Researcher: The target is the luciferase domain-containing protein from Thermopolyspora flexuosa.

Target sequence: MATPIRSPRNRMAPYVEQAIANLREWPDVRMREAGEDEVVFTAGGTPVVRLTRDGLAALHLTRPVIERLSGSLCASGLFLSLAEEGWVAMRVQTAADFDLLLALVSLAIKANM

Starting minibinder: MKILEKLEKAFEAAEKKPNEETYERLIDIFEKYIQKYNSSNVKLVFEIFEEIFIDTKDKKEKKEFIQRFKYLIQLIV

Predicted complex (target, then binder):
């Protein structure tokens, strides 16, 4: 039985909490709590993603990567702003947002190696 | 629909036989899908994939990235 069974009464965890649970298992990153509402993951001591419990994620893509991807980042409509140099911010509201977030963390890790 | 099946099979082939031939075919089909459907979300995913894949030399890491992107594509299309 490989097919998932959908339960109508299961409570869905917030996608940010799912992301935290997933990223804790990644060998390339270390988790740090930053206050009561924020979690930061670092790669080699460098912050690569910041997650807030209200569903925001900030990703350290670096300026060169953002410049190369800027057209697609803007066209997607998923990103709130480039609030800091080298960082992008997105709201994590859907399963697709969650999987995109994980892909972007992989990119942030590579960009900061 | 037919091009999506080709894309999924190209991911599976690259997963099973990780070499330059399967990777080049995957990229070719990925690009054709984007051109046919003009999907900005799939285009973003492809560009993220290219950024990661080009800089990844380890075959084990490449295989893991292929598996992740196969799943991501299935969710957004």
């Amino acid at each position: 039985m490989a097919t998932p069974i959908r339960s109508p009464r299961n409570r869905m965890a917030p996608y940010v909490e799912q992301a935290i649970a997933n990223l804790r298992e990644w060998p390339d990153v270390r988790m740090r709590e930053a206050g009561e509402d924020e979690v930061v993951f670092t790669a080699g001591g460098t912050p690569v993603v910041r997650l807030t419990r209200d569903g925001l994620a900030a990703l350290h893509l670096t300026r060169p990567v953002i410049e190369r991807l800027s057209g697609s980042l803007c066209a997607s409509g998923l990103f709130l702003s480039l609030a800091e140099e080298g960082w992008v911010a997105m709201r994590v509201q859907t399963a697709a947002d969650f999987d995109l977030l994980l892909a972007l963390v992989s990119l942030a890790i590579k960009a900061n190696m | 629909m037919k091009i999506l099946e080709k894309l999924e099979k190209a991911f599976e082939a690259a997963e099973k036989k990780p070499n330059e031939e399967t990777y080049e075919r995957l990229i070719d089909i990925f690009e054709k899908y984007i051109q046919k459907y003009n999907s900005s979300n799939v285009k973003l995913v492809f560009e993220i994939f290219e950024e990661i894949f080009i800089d990844t030399k380890d075959k084990k890491e490449k295989k893991e990235f292929i598996q992740r992107f196969k799943y991501l594509i299935q969710l957004i299309v």

Modeller: All structures and binding changes here are computed predictions rather than measurements.

Researcher: Binder Glu51 forms a salt bridge with target Arg68 and touches Leu107, Glu61 pairs with target Lys110, and Ile76 grazes target Ala96. Does a mutant with Glu51Asp, Glu61Lys and Ile76Tyr outperform the starting sequence?

Modeller: No, it is predicted to underperform badly, with no reliable bound pose. The shorter aspartate may miss target Arg68, and lysine probably repels target Lys110.

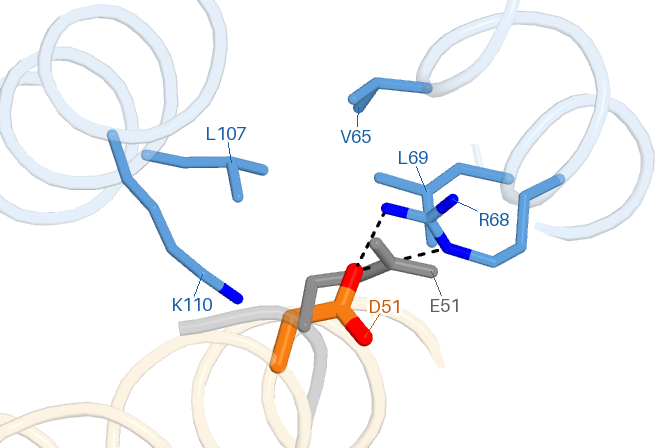
Glu51Asp beside target Arg68 and Leu107, with the old side chain gray, the new one orange and target residues blue. The close-ups each come from a single predicted structure, whose polar contacts are dashed; the text follows the consensus of the predictions, so the two can differ.

Researcher: Binder Phe65 rests on target Ser106 and Lys110, Phe69 on target Ala103, and Leu72 on target Asp99 and Leu100. Do Phe65Ser, Phe69Tyr and Leu72Val cost affinity?

Modeller: Yes, predicted affinity falls. Tyr69 keeps its contact and Val72 meets target Asp99, Leu102 and Ala103, but Ser65 has no steady partner and binder Tyr71 leaves target Asp99. Losing the ring at 65 may leave a gap.

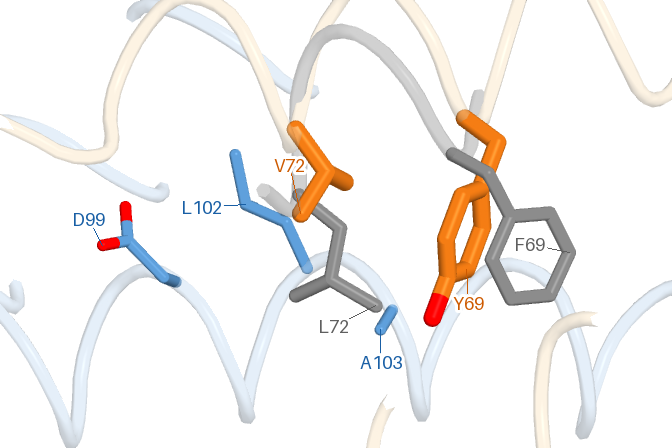
Leu72Val and Phe69Tyr near target Asp99, Leu102 and Ala103, with the old binder overlaid on the new pose.

Researcher: Binder Ile48 sits against target Ala103, Leu104 and Leu107, and Ile52 against target Ser106 and Leu107. Should the combination of Ile48Leu, Ile52Val and Leu72Tyr be avoided?

Modeller: Yes, predicted binding drops sharply, and no convincing complex forms. The first two edits stay hydrophobic, so exact shape may matter, though the bulky tyrosine could also be responsible.

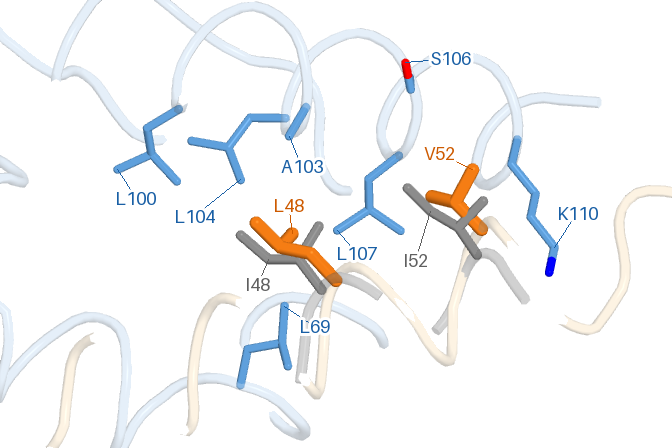
Ile48Leu and Ile52Val facing target Ala103, Leu104, Ser106 and Leu107.

Researcher: Binder Leu44 nestles among target Ser72, Leu73 and Phe79. What happens to binding with Leu44Ile, Phe65Met and Phe69Met?

Modeller: Computed binding decreases greatly, leaving the pose uncertain. Isoleucine branches closer to the backbone and may fit poorly, while flexible methionines may be weak substitutes for flat rings.

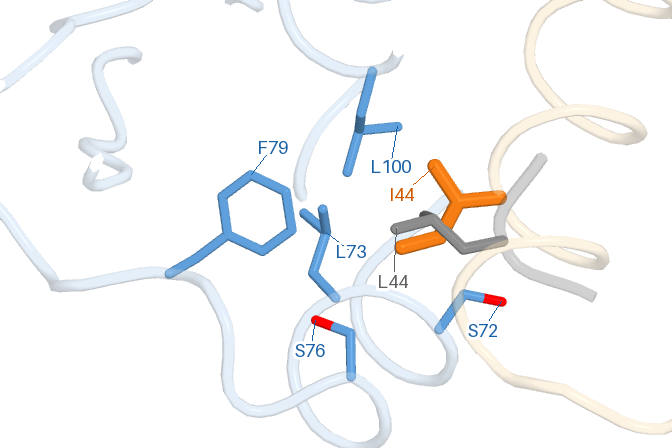
Leu44Ile among target Ser72, Leu73 and Phe79.

Researcher: Binder Ser40 touches target Ala75. Might a mutant with Ser40Leu, Leu44Lys and Leu72Met bind more poorly?

Modeller: Yes, much poorer binding is expected, without a dependable pose. One likely cost is placing lysine's charge against the nonpolar target Leu73 and Phe79.

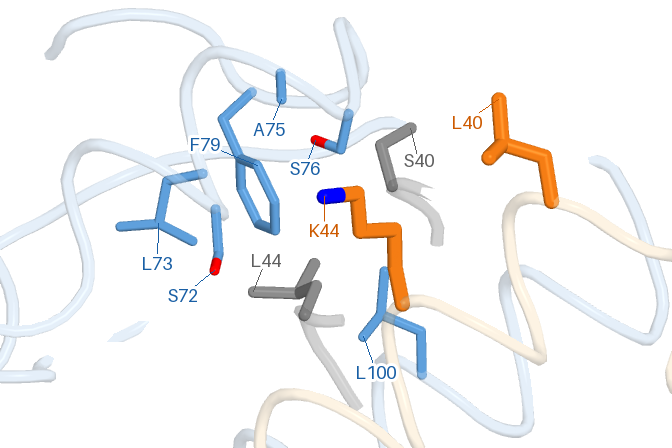
Leu44Lys and Ser40Leu near target Leu73, Ala75 and Phe79.

Researcher: Binder Glu47 lies against target Leu69 and hydrogen-bonds to target Ser72. What's the outcome of Glu47Asn, Glu51Trp and Ile52Asn?

Modeller: A large predicted reduction, with no clear placement on the target. Tryptophan cannot form the salt bridge, and polar asparagine probably suits target Leu107 less than isoleucine does.

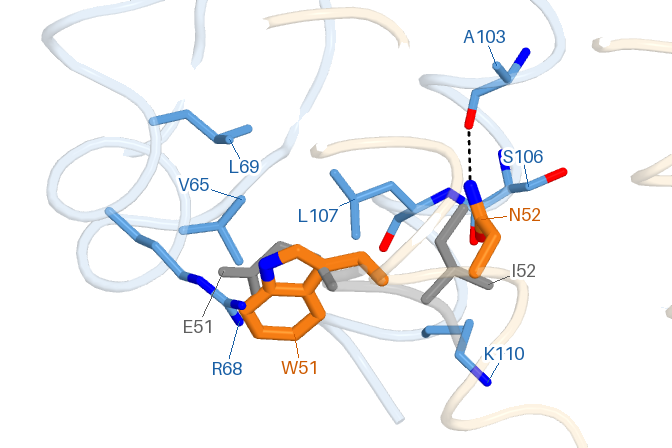
Ile52Asn and Glu51Trp beside target Arg68, Ser106 and Leu107.

Researcher: The binder's own Arg68 leans on target Trp26, and its Leu75 on target Asp99. Does a mutant with Leu44Ala, Arg68Met and Leu75His outperform the parent sequence?

Modeller: No, it is predicted to fall far short, and its pose is unresolved. Alanine may leave the space around position 44 unfilled, though the edits cannot be separated.

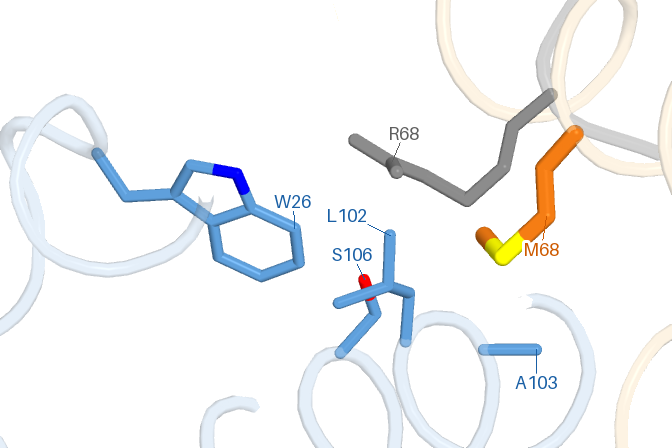
Arg68Met near target Trp26 and Ser106, with the mutant overlaid on the earlier design's pose.

Researcher: Back at the positions facing target Phe79, Leu104 and Arg68, do Leu44Phe, Ile48Arg and Glu51Lys cost affinity?

Modeller: Yes, the computed loss is severe, and no credible pose emerges. Arginine would bring charge into a hydrophobic patch, and lysine probably repels target Arg68.

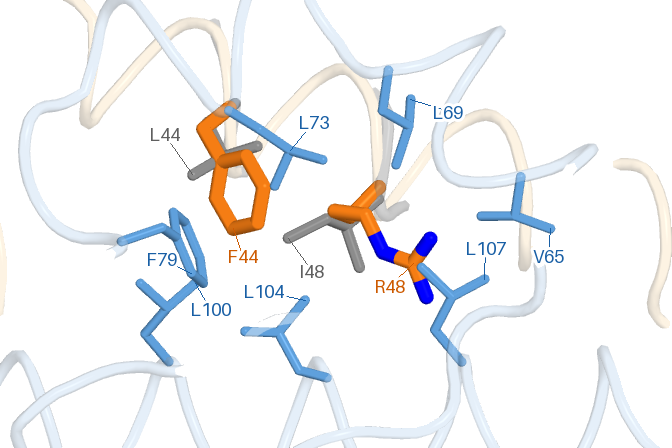
Ile48Arg and Leu44Phe near target Phe79, Leu104 and Leu107, with the mutant overlaid on the earlier design's pose.

Researcher: Binder Tyr71 rests on target Asp99. Should Tyr71Ala together with Ile48Val and Glu61Asp be avoided?

Modeller: Yes, modelled binding drops. Val48 keeps target Ala103 and Leu107 but loses Leu104, while Asp61 and Ala71 make no lasting contact. The shorter side chains seem to lack reach, and a new salt bridge from binder Arg68 to target Asp28 apparently cannot compensate.

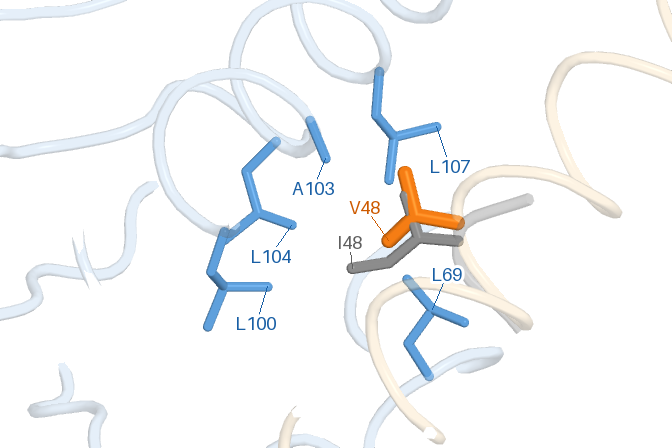
Ile48Val facing target Ala103, Leu104 and Leu107.

Researcher: What happens with Leu44Gln, Ile52Val and Tyr71Phe, at positions touching target Phe79, Leu107 and Asp99?

Modeller: Predicted binding decreases steeply, with no trustworthy pose. Glutamine's amide may be poorly satisfied in the largely nonpolar site at 44, and valine may underfill position 52.

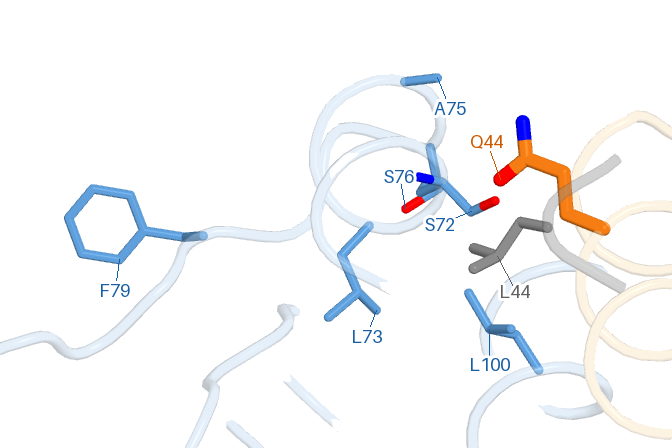
Leu44Gln among target Ser72, Leu73 and Phe79.

Researcher: Binder Glu64 has no steady partner, while binder Arg68 and Leu75 touch target Trp26 and Asp99. Might Glu64Met, Arg68His and Leu75Gln weaken binding?

Modeller: No, this mutant is expected to bind far better, and it becomes the parent sequence. Met64 reaches target Asp28 and Met113. His68 contacts target Trp26 and hydrogen-bonds to Asp28 and Ser106, while Gln75 only brushes target Gln18 and Asp99. The pose shifts, shedding some contacts but bringing binder Asn41 to target Ala96 and binder Val45 to target Leu100 and Ala103. The added packing and hydrogen bonds plausibly help, though no single edit can take the credit.

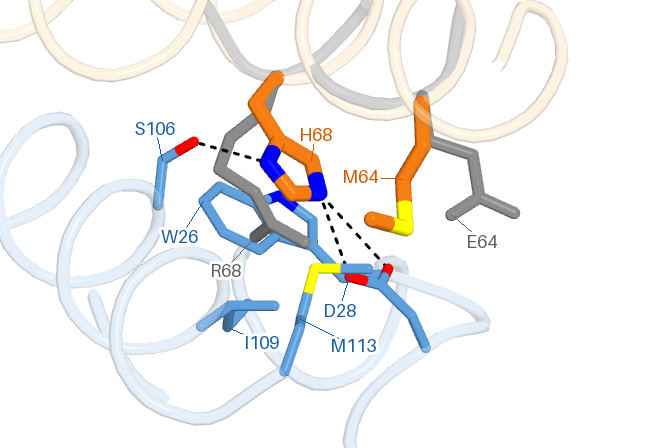
Arg68His and Glu64Met near target Trp26, Asp28, Ser106 and Met113, with the old binder overlaid on the new pose.

Researcher: Binder Asn41 now hydrogen-bonds to the backbone of target Ala96, and Glu47 still bonds to target Ser72. What's the outcome of Asn41Lys, Glu47Asp and His68Gln?

Modeller: A predicted improvement, so all three join the parent sequence. Lys41 lies against target Leu78, Asp47 holds target Ser72 and touches Leu69, and Gln68 hydrogen-bonds to target Ser106 and the Leu102 backbone. The pose shifts again: binder Ser40, Glu61 and Tyr71 regain their original partners, while Val45 and Asp55 lose contacts. Glutamine's amide, which both donates and accepts hydrogen bonds, may contribute, as may the restored Glu61 salt bridge.

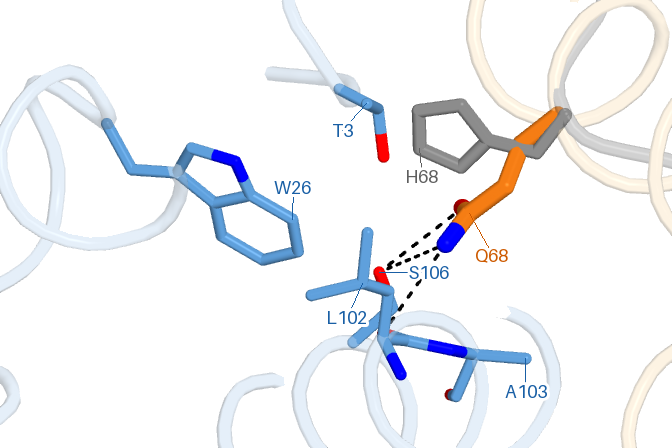
His68Gln near target Leu102 and Ser106, with the old binder overlaid on the new pose.

Researcher: Binder Ser40 is back on target Ala75, and Asp55 has no stable contact. Should the combination of Ser40Pro, Asp55Leu and Gln68His be avoided?

Modeller: Yes, computed binding drops. Pro40 keeps its contact and Leu55 reaches target Lys110, but binder Thr56 loses its hydrogen bond to that lysine. His68 touches target Leu102 and Ala103 without glutamine's hydrogen bonds. Since histidine featured in an earlier gain, its value probably depends on the pose and its neighbours.

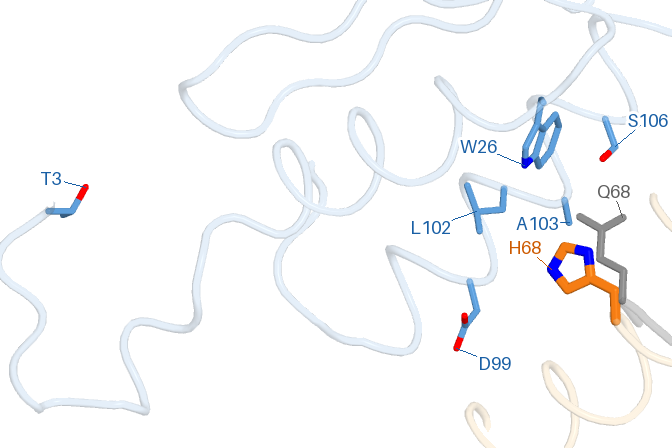
Gln68His beside target Leu102, Ala103 and Ser106.

Researcher: Binder Leu44 now also touches target Ser76 and Leu100, and Ile52 reaches target Lys110. Does a mutant with Leu44Phe, Asp47Asn and Ile52Val outperform the parent sequence?

Modeller: No, it is predicted to do much worse, with no settled pose. Phenylalanine may crowd the site that leucine fills, while valine offers less packing surface.

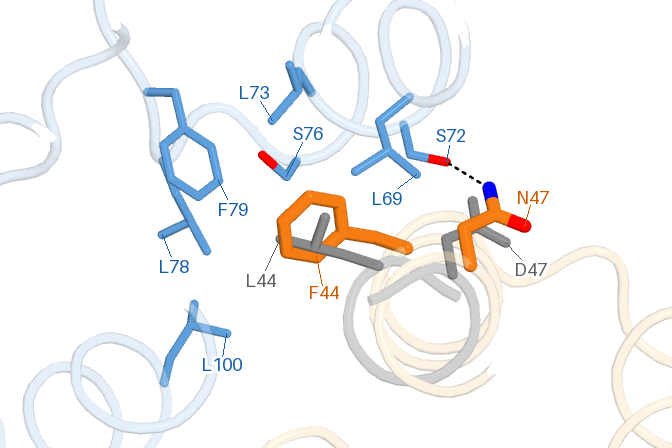
Leu44Phe and Asp47Asn near target Leu69, Ser72, Leu73 and Phe79.

Researcher: Binder Glu51 and Glu61 pair with target Arg68 and Lys110, and Tyr71 touches target Asp99. Do Glu51Gln, Glu61Tyr and Tyr71Phe cost affinity?

Modeller: Yes, predicted affinity falls heavily. Gln51 still touches target Leu107 and Phe71 keeps target Asp99, but Tyr61 finds no steady partner. Both salt bridges vanish while other contacts persist, suggesting that charge pairing matters.

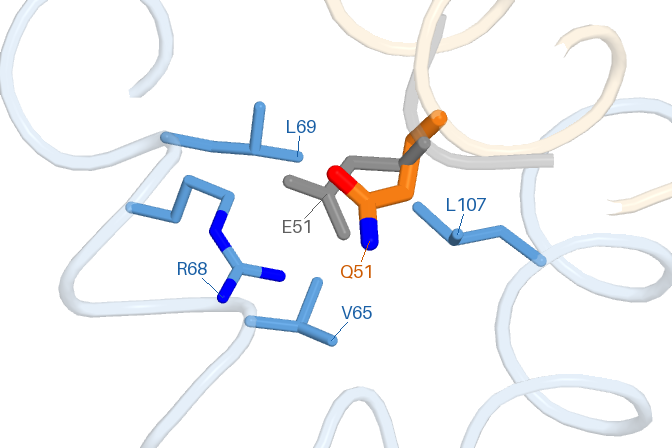
Glu51Gln beside target Arg68 and Leu107.

Researcher: Binder Ile48 and Ile52 share target Leu107, and Phe69 covers target Ala103. What happens with Ile48Val, Ile52Leu and Phe69Asp?

Modeller: Modelled binding decreases. Val48 keeps its partners this time, but Asp69 loses contact, and binder Leu52, Glu61 and Phe65 all lose target Lys110. Replacing a ring with a charge may uncover target Ala103, and the looser hold on Lys110 probably adds to the cost.

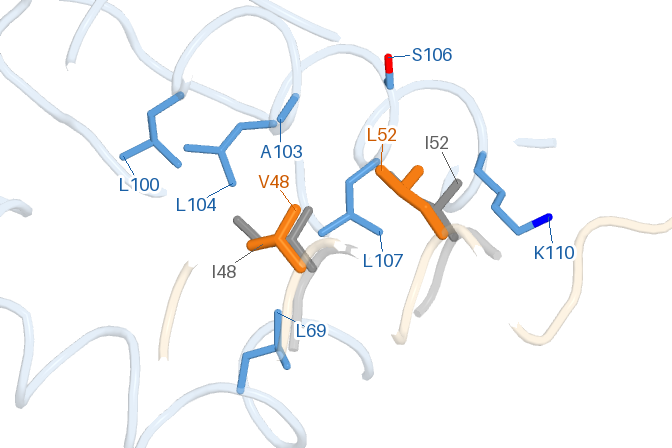
Ile48Val and Ile52Leu facing target Ala103, Leu107 and Lys110.

Researcher: Which design comes out best overall?

Modeller: The one carrying Asn41Lys, Glu47Asp, Glu64Met, Arg68Gln and Leu75Gln, which is predicted to bind far better than the start.

Final sequence: MKILEKLEKAFEAAEKKPNEETYERLIDIFEKYIQKYNSSKVKLVFDIFEEIFIDTKDKKEKKMFIQQFKYLIQQIV

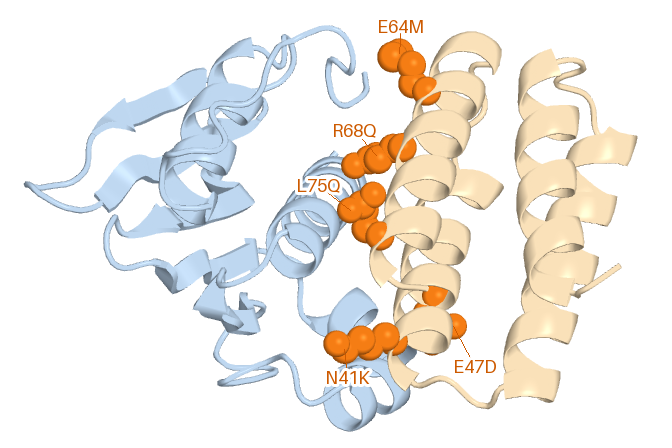
The final complex, with the target pale blue, the binder pale orange and side chains that differ from the start as orange spheres.

Researcher: What does this target want from a binder?

Modeller: The predictions favor a closely fitted hydrophobic centre on the binder's third helix: Leu44 against target Leu73 and Phe79, with Ile48 and Ile52 around target Leu107. On the fourth helix, Phe65, Phe69, Tyr71 and Leu72 extend the packing from target Asp99 to Lys110.

Around that centre, they favor glutamates at binder 51 and 61 for target Arg68 and Lys110, an acidic residue at 47 for target Ser72, and a hydrogen-bonding side chain such as glutamine at 68 for target Ser106. Binder Lys41, Met64 and Gln75 accompany the gains, although grouped edits leave each contribution uncertain. The predictions argue against placing polar or charged groups in the centre, resizing its side chains, or shortening, neutralising or reversing the two glutamates.